# Fitting a minibinder to a phosphoribulokinase/uridine kinase domain

A surface that mixes exposed hydrophobic side chains with charged ones poses an awkward chemical problem. A binder gains by covering the greasy parts, but any polar group it strips of water along the way needs a new partner. Here that surface belongs to a phosphoribulokinase/uridine kinase domain-containing protein from a Gammaproteobacteria bacterium, and the binder is an 84-residue minibinder. All the structures are computed models, so every effect on binding is a prediction and has not been measured.

Target sequence: MYSQLISDFVDNETLPGSYREDALKFFVPLVDLIANRKLDSKRTLYLGINGAQGTGKTTLGKLLVTLLSAREFRVANFSIDDFYLTQSERKQLAESQHPLLATRGVPGTHDISLLMTKFEELKNLKAGQECKLPRFNKAIDNRYGTGDWQKLIGPIDVVILEGWFVGAFPQAAGDLERPINELEKTEDADGRWREYANHQLAGQYQSAFDQLDLLIMLKAPSFNQVSEWRSLQEEKLSKSASLDAPGIMDKEQLAKFIQHYERLTRHCLEYLPVKADVLFDLDTDHRIAGVYRQAN

Starting binder: MKKLYSLKGVALPMYDKRTNKVLLISDGPDPDNLASYKPRMVPFENVLPEDREEVLRRHEEFQRLKREHPELGWWKAFQKYVKR

Here is the predicted structure of the unmutated complex.
């Protein structure tokens, strides 16, 4: 059953043949784990997928939708990135809190109240009832209009939230004292930006993450590898995009943009593995080099 | 020379057998505020020898609590663990 679905998925997503091998070996057992947990719980099951940029977290979410749907589960799948504040809302944060909050990414730049509301709507969604989920357009750095939002019809059996810091612990205050990169040294020297983000992470983000029944982590080998993967991704985007695409970054812009994510990405790589229910260690070629599960 | 860590003031130790390290979550002033707890990742060999078996025992206790209460998220399970 899964073998042909995975082959079709790999072709449709233009993925390497090695993905098919890893999916059969490592992700099929994950689908079985999720299905068993859903059947045992008899309620909507909430999954988190943590993965830094370039780990394939979005692809895994799509694969899980495909395979779970074949088992007749109804699945909602979305990114925490889809809940970014609008460009106008981030401009207001930049004026009232810190200029770096104009740049989407860190905790505090998402509409976490809306996320919590959507979690509750999906939990209570009856047959035939509609739920709309926001979508974020990275090319224009703004939220899509409601006509372009993702439509779902209930009931929902499994909800997948994926994101680059999904499930993260708050950082200890002592860890924030020193800048870790040039962005922080020059534009956040007093630490107000990273302190604001961590305060937000410690607040409502923890309430949202506590709704997750299972946490899956796709663990990059290092932040340097994440940075390298993100650069390759931007290079590919620039070759396929219109010359007038406003969201495409040159080399210098990308290097600065990546620094916004560095602190929390490094934090996730260090602390989150012990919390994850399922951990996939990735190698530099995006292959699964190791799988670790909590007991049971 | 090397700093050794005891379990005094540690609300929860979690053992990571993948790396042979321990997450030590120290007590905070407010048990209802996750941000008041202080996580620290240390090598298992840097835990006091007399506390090492206790790390493994408490790790398993927490994992068992999570299995017995699958309806609880991680933070709620943690609160239940520290208050028991």

Each step makes one or more substitutions in the baseline, the best design so far, and is judged against it.

## The hydrophobic surface around target F169

The first step is K2->S/L34->M. Binder K2 makes no lasting contact with the target, while L34, in a loop, rests against target P170 and Q206. The pair is predicted to stabilize the complex and becomes the baseline. M34 keeps both neighbors and also reaches target F169, whereas S2 stays off the interface. Methionine's longer, flexible chain plausibly covers more of this surface, although the two substitutions are not tested separately.

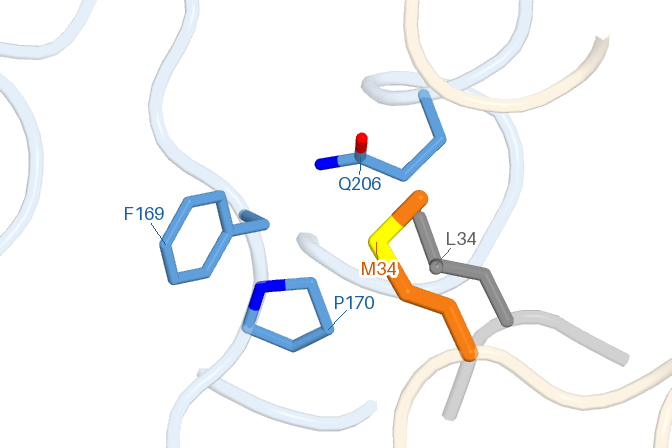
L34->M beside target F169, P170 and Q206, with the old side chain in gray, the new one in orange and target residues in blue. These views use one predicted model apiece and draw its polar contacts as dashes; the description keeps to bonds found in a majority of the models.

Next comes L23->F/M34->L. Binder L23, on the second strand, lies against target F169, Y271 and V274, and M34 spans F169, P170 and Q206. The modelled interface deteriorates, so the baseline stands. F23 finds no new partners, the restored leucine touches only Q206, and binder M14 loses its contact with V274. The ring may crowd its surroundings, the shorter chain at 34 may leave surface uncovered, or both.

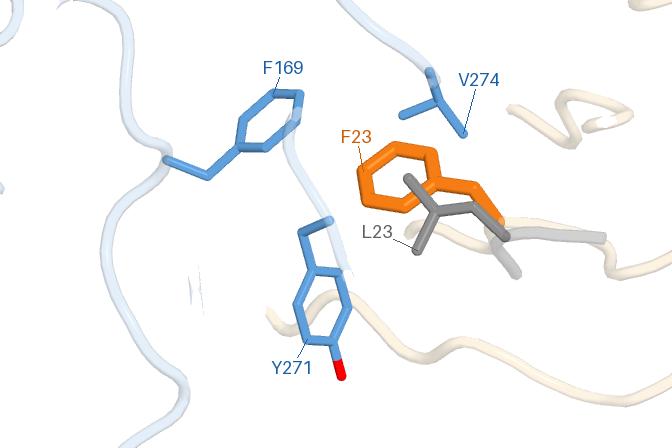
L23->F with target F169, Y271 and V274.

## The second helix and the edges of the site

G73->H/K76->S alters the start of the binder's second helix. G73, just before the helix, only grazes target D210, while K76 hydrogen-bonds to that aspartate through its backbone. By the model, this variant is much less likely to bind, and it is dropped. H73 lies against target D210 and Q211 and forms hydrogen bonds with the D210 backbone and with D213, but S76 loses the backbone bond. Serine has the same backbone amide as lysine, so I suspect the helix end sits differently. The first turn of a helix offers free NH groups that suit a carboxylate, and the new histidine contacts may not repay disturbing them.

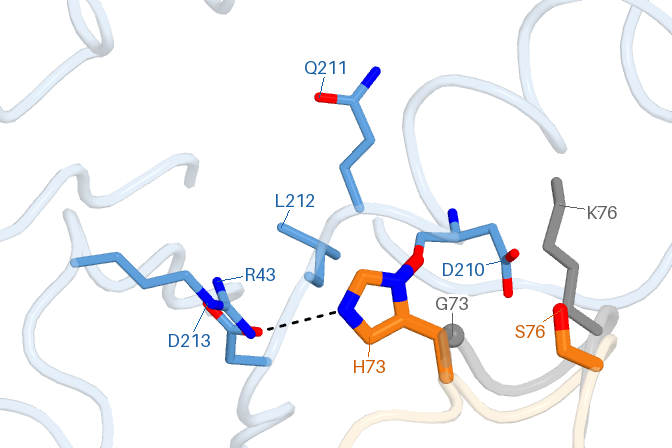
G73->H/K76->S near target R43, D210, Q211, L212 and D213.

R40->E reverses the charge of a third-strand residue that just brushes target Y271. The predicted effect is neutral, and R40 stays. The glutamate is equally marginal to Y271, which suggests that the target hardly senses the charge here.

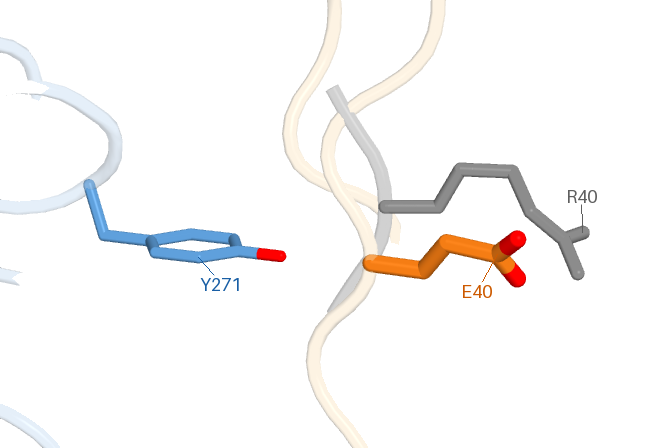
R40->E next to target Y271.

In the first helix, R67->I replaces an arginine that hydrogen-bonds to the backbone of target A295 and touches N296. Predicted binding is essentially unchanged, and the baseline is retained. Isoleucine gives up the hydrogen bond and simply leans on A295. These are the target's last residues, and a bond to a probably mobile chain end may be worth little.

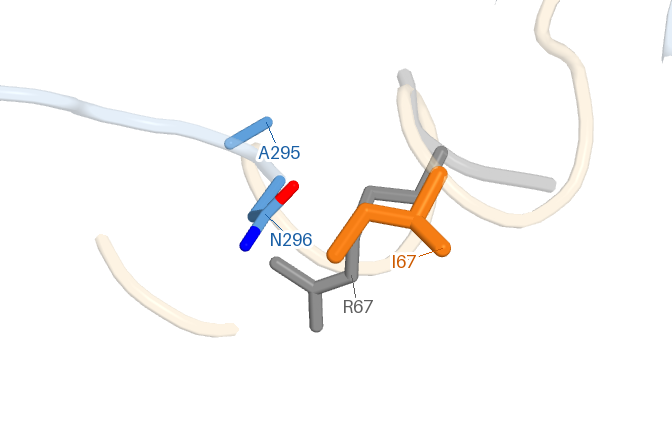
R67->I by target A295 and N296.

M41->I/G73->K changes a third-strand methionine that rests on target Y271, along with the glycine at the fringe of D210. The predicted effect is strongly negative, and neither is kept. The model cannot place this binder reliably, so there are no new contacts to interpret. Both variants that replace G73 fare badly, hinting that the turn needs glycine's small size or backbone freedom, but each carries a second substitution.

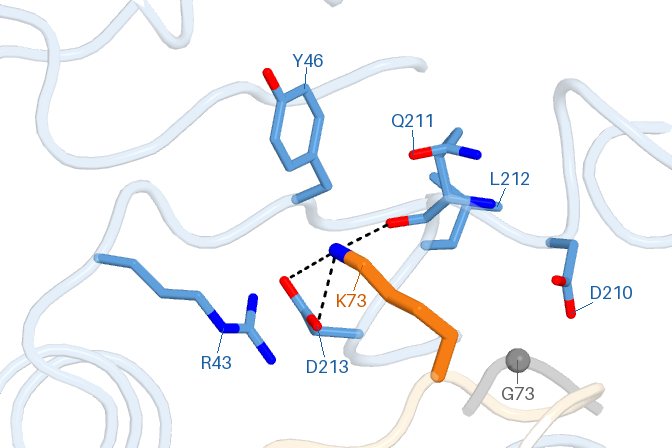
G73->K amid target R43, Y46, D210, Q211, L212 and D213.

## The third strand and the neighborhood of target Y271

P39->N/M41->N puts amides at two binder positions that both lie against target Y271. The modelled interface improves, and this becomes the baseline. The backbone of N39 hydrogen-bonds to target D175 and Y271, while N41 bonds to both the backbone and side chain of E270. Both asparagines still touch Y271.

The binder also shifts. Its Y37 gains a backbone-to-backbone bond with target G174, and its K38 settles against G174 and D175, while R18 leaves target K219 and M34 leaves P170. Removing proline frees a backbone NH, and asparagine can satisfy polar groups that methionine cannot, so either substitution could contribute.

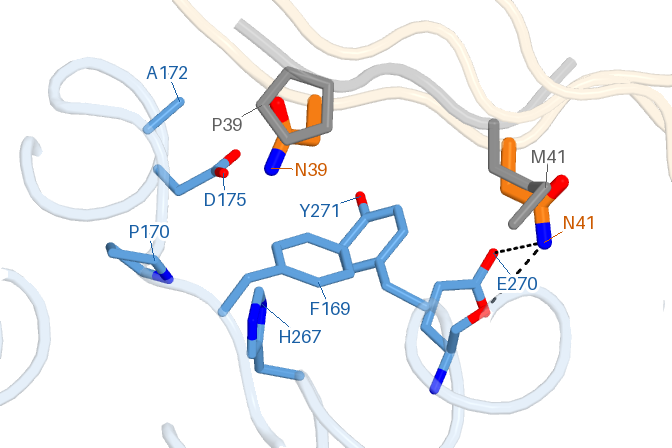
P39->N/M41->N among target F169, P170, A172, D175, H267, E270 and Y271.

Y15->S/K38->N follows. Binder Y15, on the first strand, has only a glancing contact with target V274, and K38 lies along G174 and D175. The pair is predicted to impair binding and is set aside. S15 remains peripheral, and N38 touches target A172 instead. The binder moves again, regaining a few contacts but losing the bonds from Y37 to G174 and from N39 to Y271, and bringing R18 back near the positive K219. Lysine may have suited the acidic D175, though losing the tyrosine could also affect the binder's own sheet.

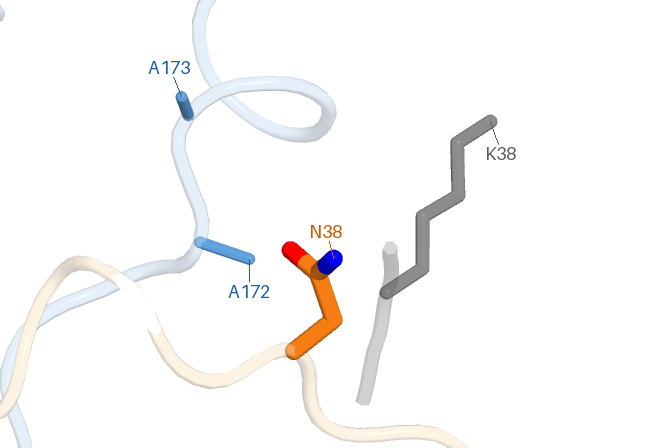
K38->N near target A172 and A173, with the old binder laid onto the new pose.

## The first strand and its loop

R18->L acts alone on a loop arginine that forms a salt bridge with target D281 and lies against L279 and Y292. It is predicted to destabilize the complex severely, so arginine stays. No dependable binding arrangement emerges for the variant. Leucine could offer hydrophobic contact, but it has neither the reach nor the charge to pair with D281, which is the likely reason.

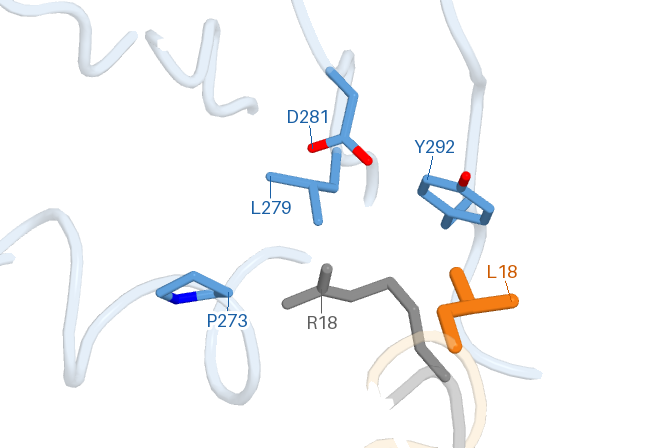
R18->L with target P273, L279, D281 and Y292.

With D16->Y/K38->I, the starting points are binder D16, now only skimming target V274, and K38, against G174 and D175. The modelled interface deteriorates sharply, and the baseline holds. Y16 does reach target P273, V274 and Y292, but I38 has no stable partner, and the shifted binder loses the Y37 bond to G174 and the N39 bond to Y271. The bulky ring may push the binder into a poorer fit, or the loss of lysine may be responsible.

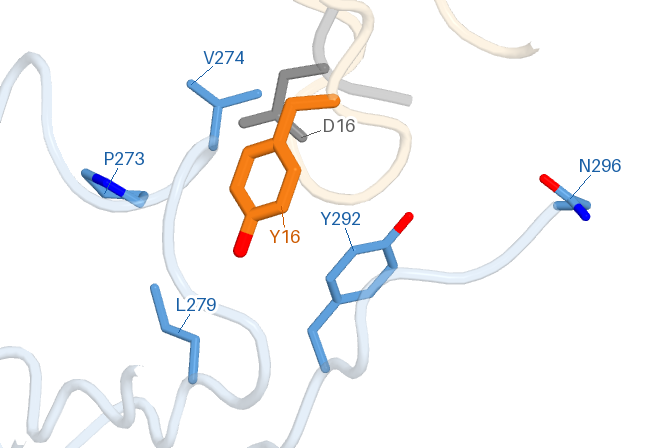
D16->Y facing target P273, V274, L279, Y292 and N296.

## Around target F169, Y271 and D210

N39->M replaces the asparagine that touches target Y271 and bonds through its backbone to D175 and Y271. By the model, the variant is more likely to bind, and it becomes the baseline. M39 lies against both target F169 and Y271, and as the binder shifts, M34 recovers F169 and P170.

The backbone bonds at 39 disappear, as do the Y37 and K38 contacts, and R18 is again close to K219. Covering the two aromatic rings with flexible, nonpolar side chains apparently outweighs all of that. The lost hydrogen bonds are thus dispensable in this setting, a reason not to blame the earlier setbacks on them alone.

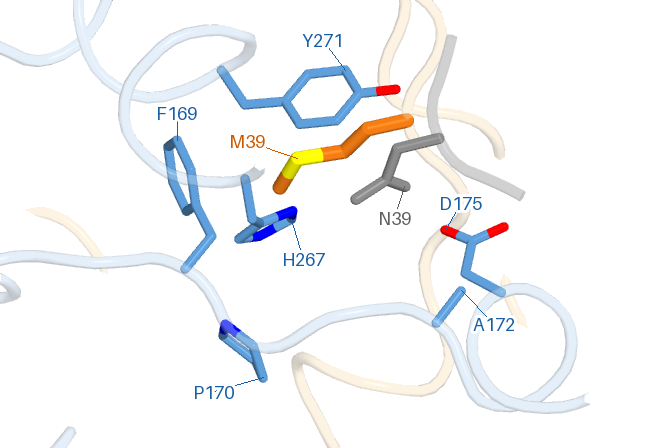
N39->M among target F169, P170, A172, D175, H267 and Y271.

W74->M changes a second-helix tryptophan that contacts target F169 and K275 and bonds to D210 through its backbone. This is predicted to impair binding greatly, and tryptophan is retained. M74 preserves the backbone bond and the K275 contact but no longer touches F169. The broad indole ring therefore seems necessary to span this part of the site, and it may support the binder's fold too.

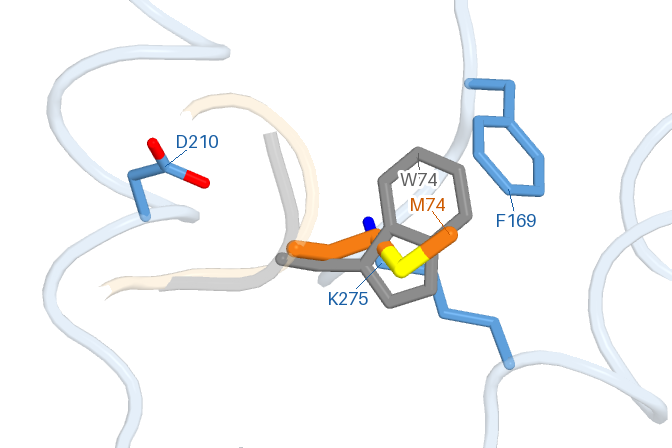
W74->M with target F169, D210 and K275.

In N41->Y/K76->R, binder N41 starts out bonded to the backbone of target E270 and resting on Y271, while K76 has its backbone bond to D210. The predicted effect is heavily negative, leaving the baseline in place. R76 keeps its bond and adds a salt bridge to D210, but Y41 loses the E270 bond and makes only faint contact with E270, Y271 and V274. Poor fit of the tyrosine is the easier explanation, although the arginine cannot be cleared.

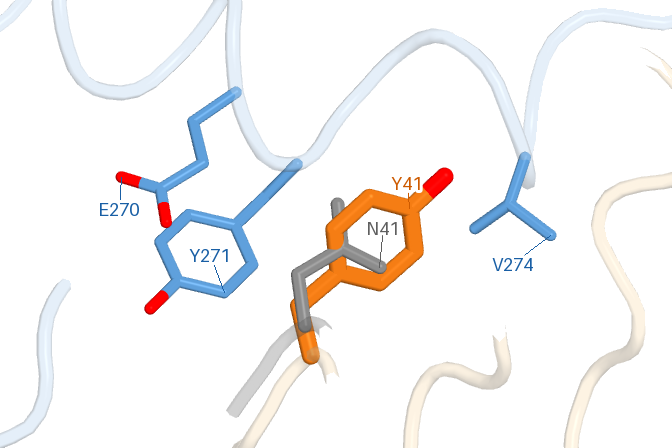
N41->Y beside target E270, Y271 and V274.

K17->S/N41->Q pairs a binder loop lysine that hardly reaches target N296 with the same asparagine at E270 and Y271. The variant is predicted to destabilize the complex and is not carried forward. S17 makes no persistent contact. Q41 bonds to the E270 backbone and side chain but comes away from Y271, so its extra methylene may spoil a close fit. An effect of losing K17 remains possible.

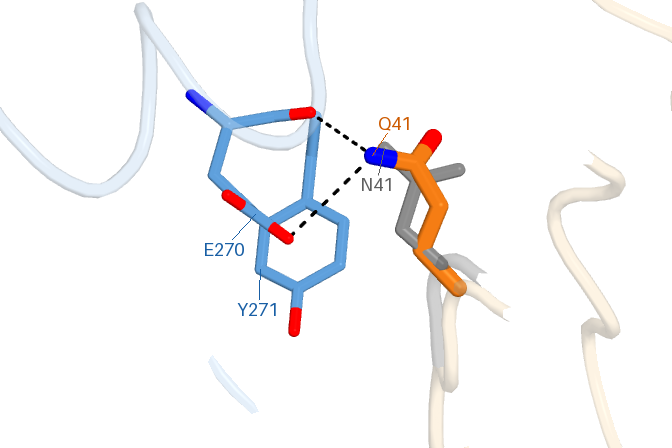
N41->Q with target E270 and Y271.

## What this target wants from a binder

The best design carries K2->S/L34->M/P39->M/M41->N relative to the start. It is predicted to bind far better, and its interface is modelled with confidence.

Final binder: MSKLYSLKGVALPMYDKRTNKVLLISDGPDPDNMASYKMRNVPFENVLPEDREEVLRRHEEFQRLKREHPELGWWKAFQKYVKR

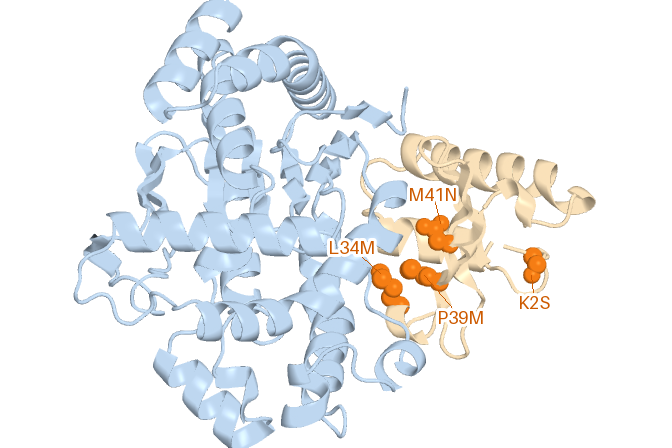
The whole final complex, with the target in pale blue, the binder in pale orange and side chains that differ from the start as orange spheres.

The predictions favor nonpolar coverage of target F169, P170, Y271 and V274. The binder supplies it with flexible methionines at 34 and 39, a large aromatic at 74, and M14 and L23 against V274. Around this patch, they favor well-placed polar partners: arginine at 18 for target D281, a short amide at 41 that bonds to the E270 backbone while touching Y271, and the backbone of residues 74 to 76 directed at D210. The evidence is most direct at 18, 39 and 74, where substitutions are tested alone.

Binder positions 40 and 67 tolerate the replacements tried. The models argue against leucine at 18 and methionine at 74 and, less certainly, against replacing G73 or K38 or adding bulk at 16, 23 or 41. An extra hydrogen bond or salt bridge is no guarantee of better predicted binding, especially when it comes with the loss of an existing contact.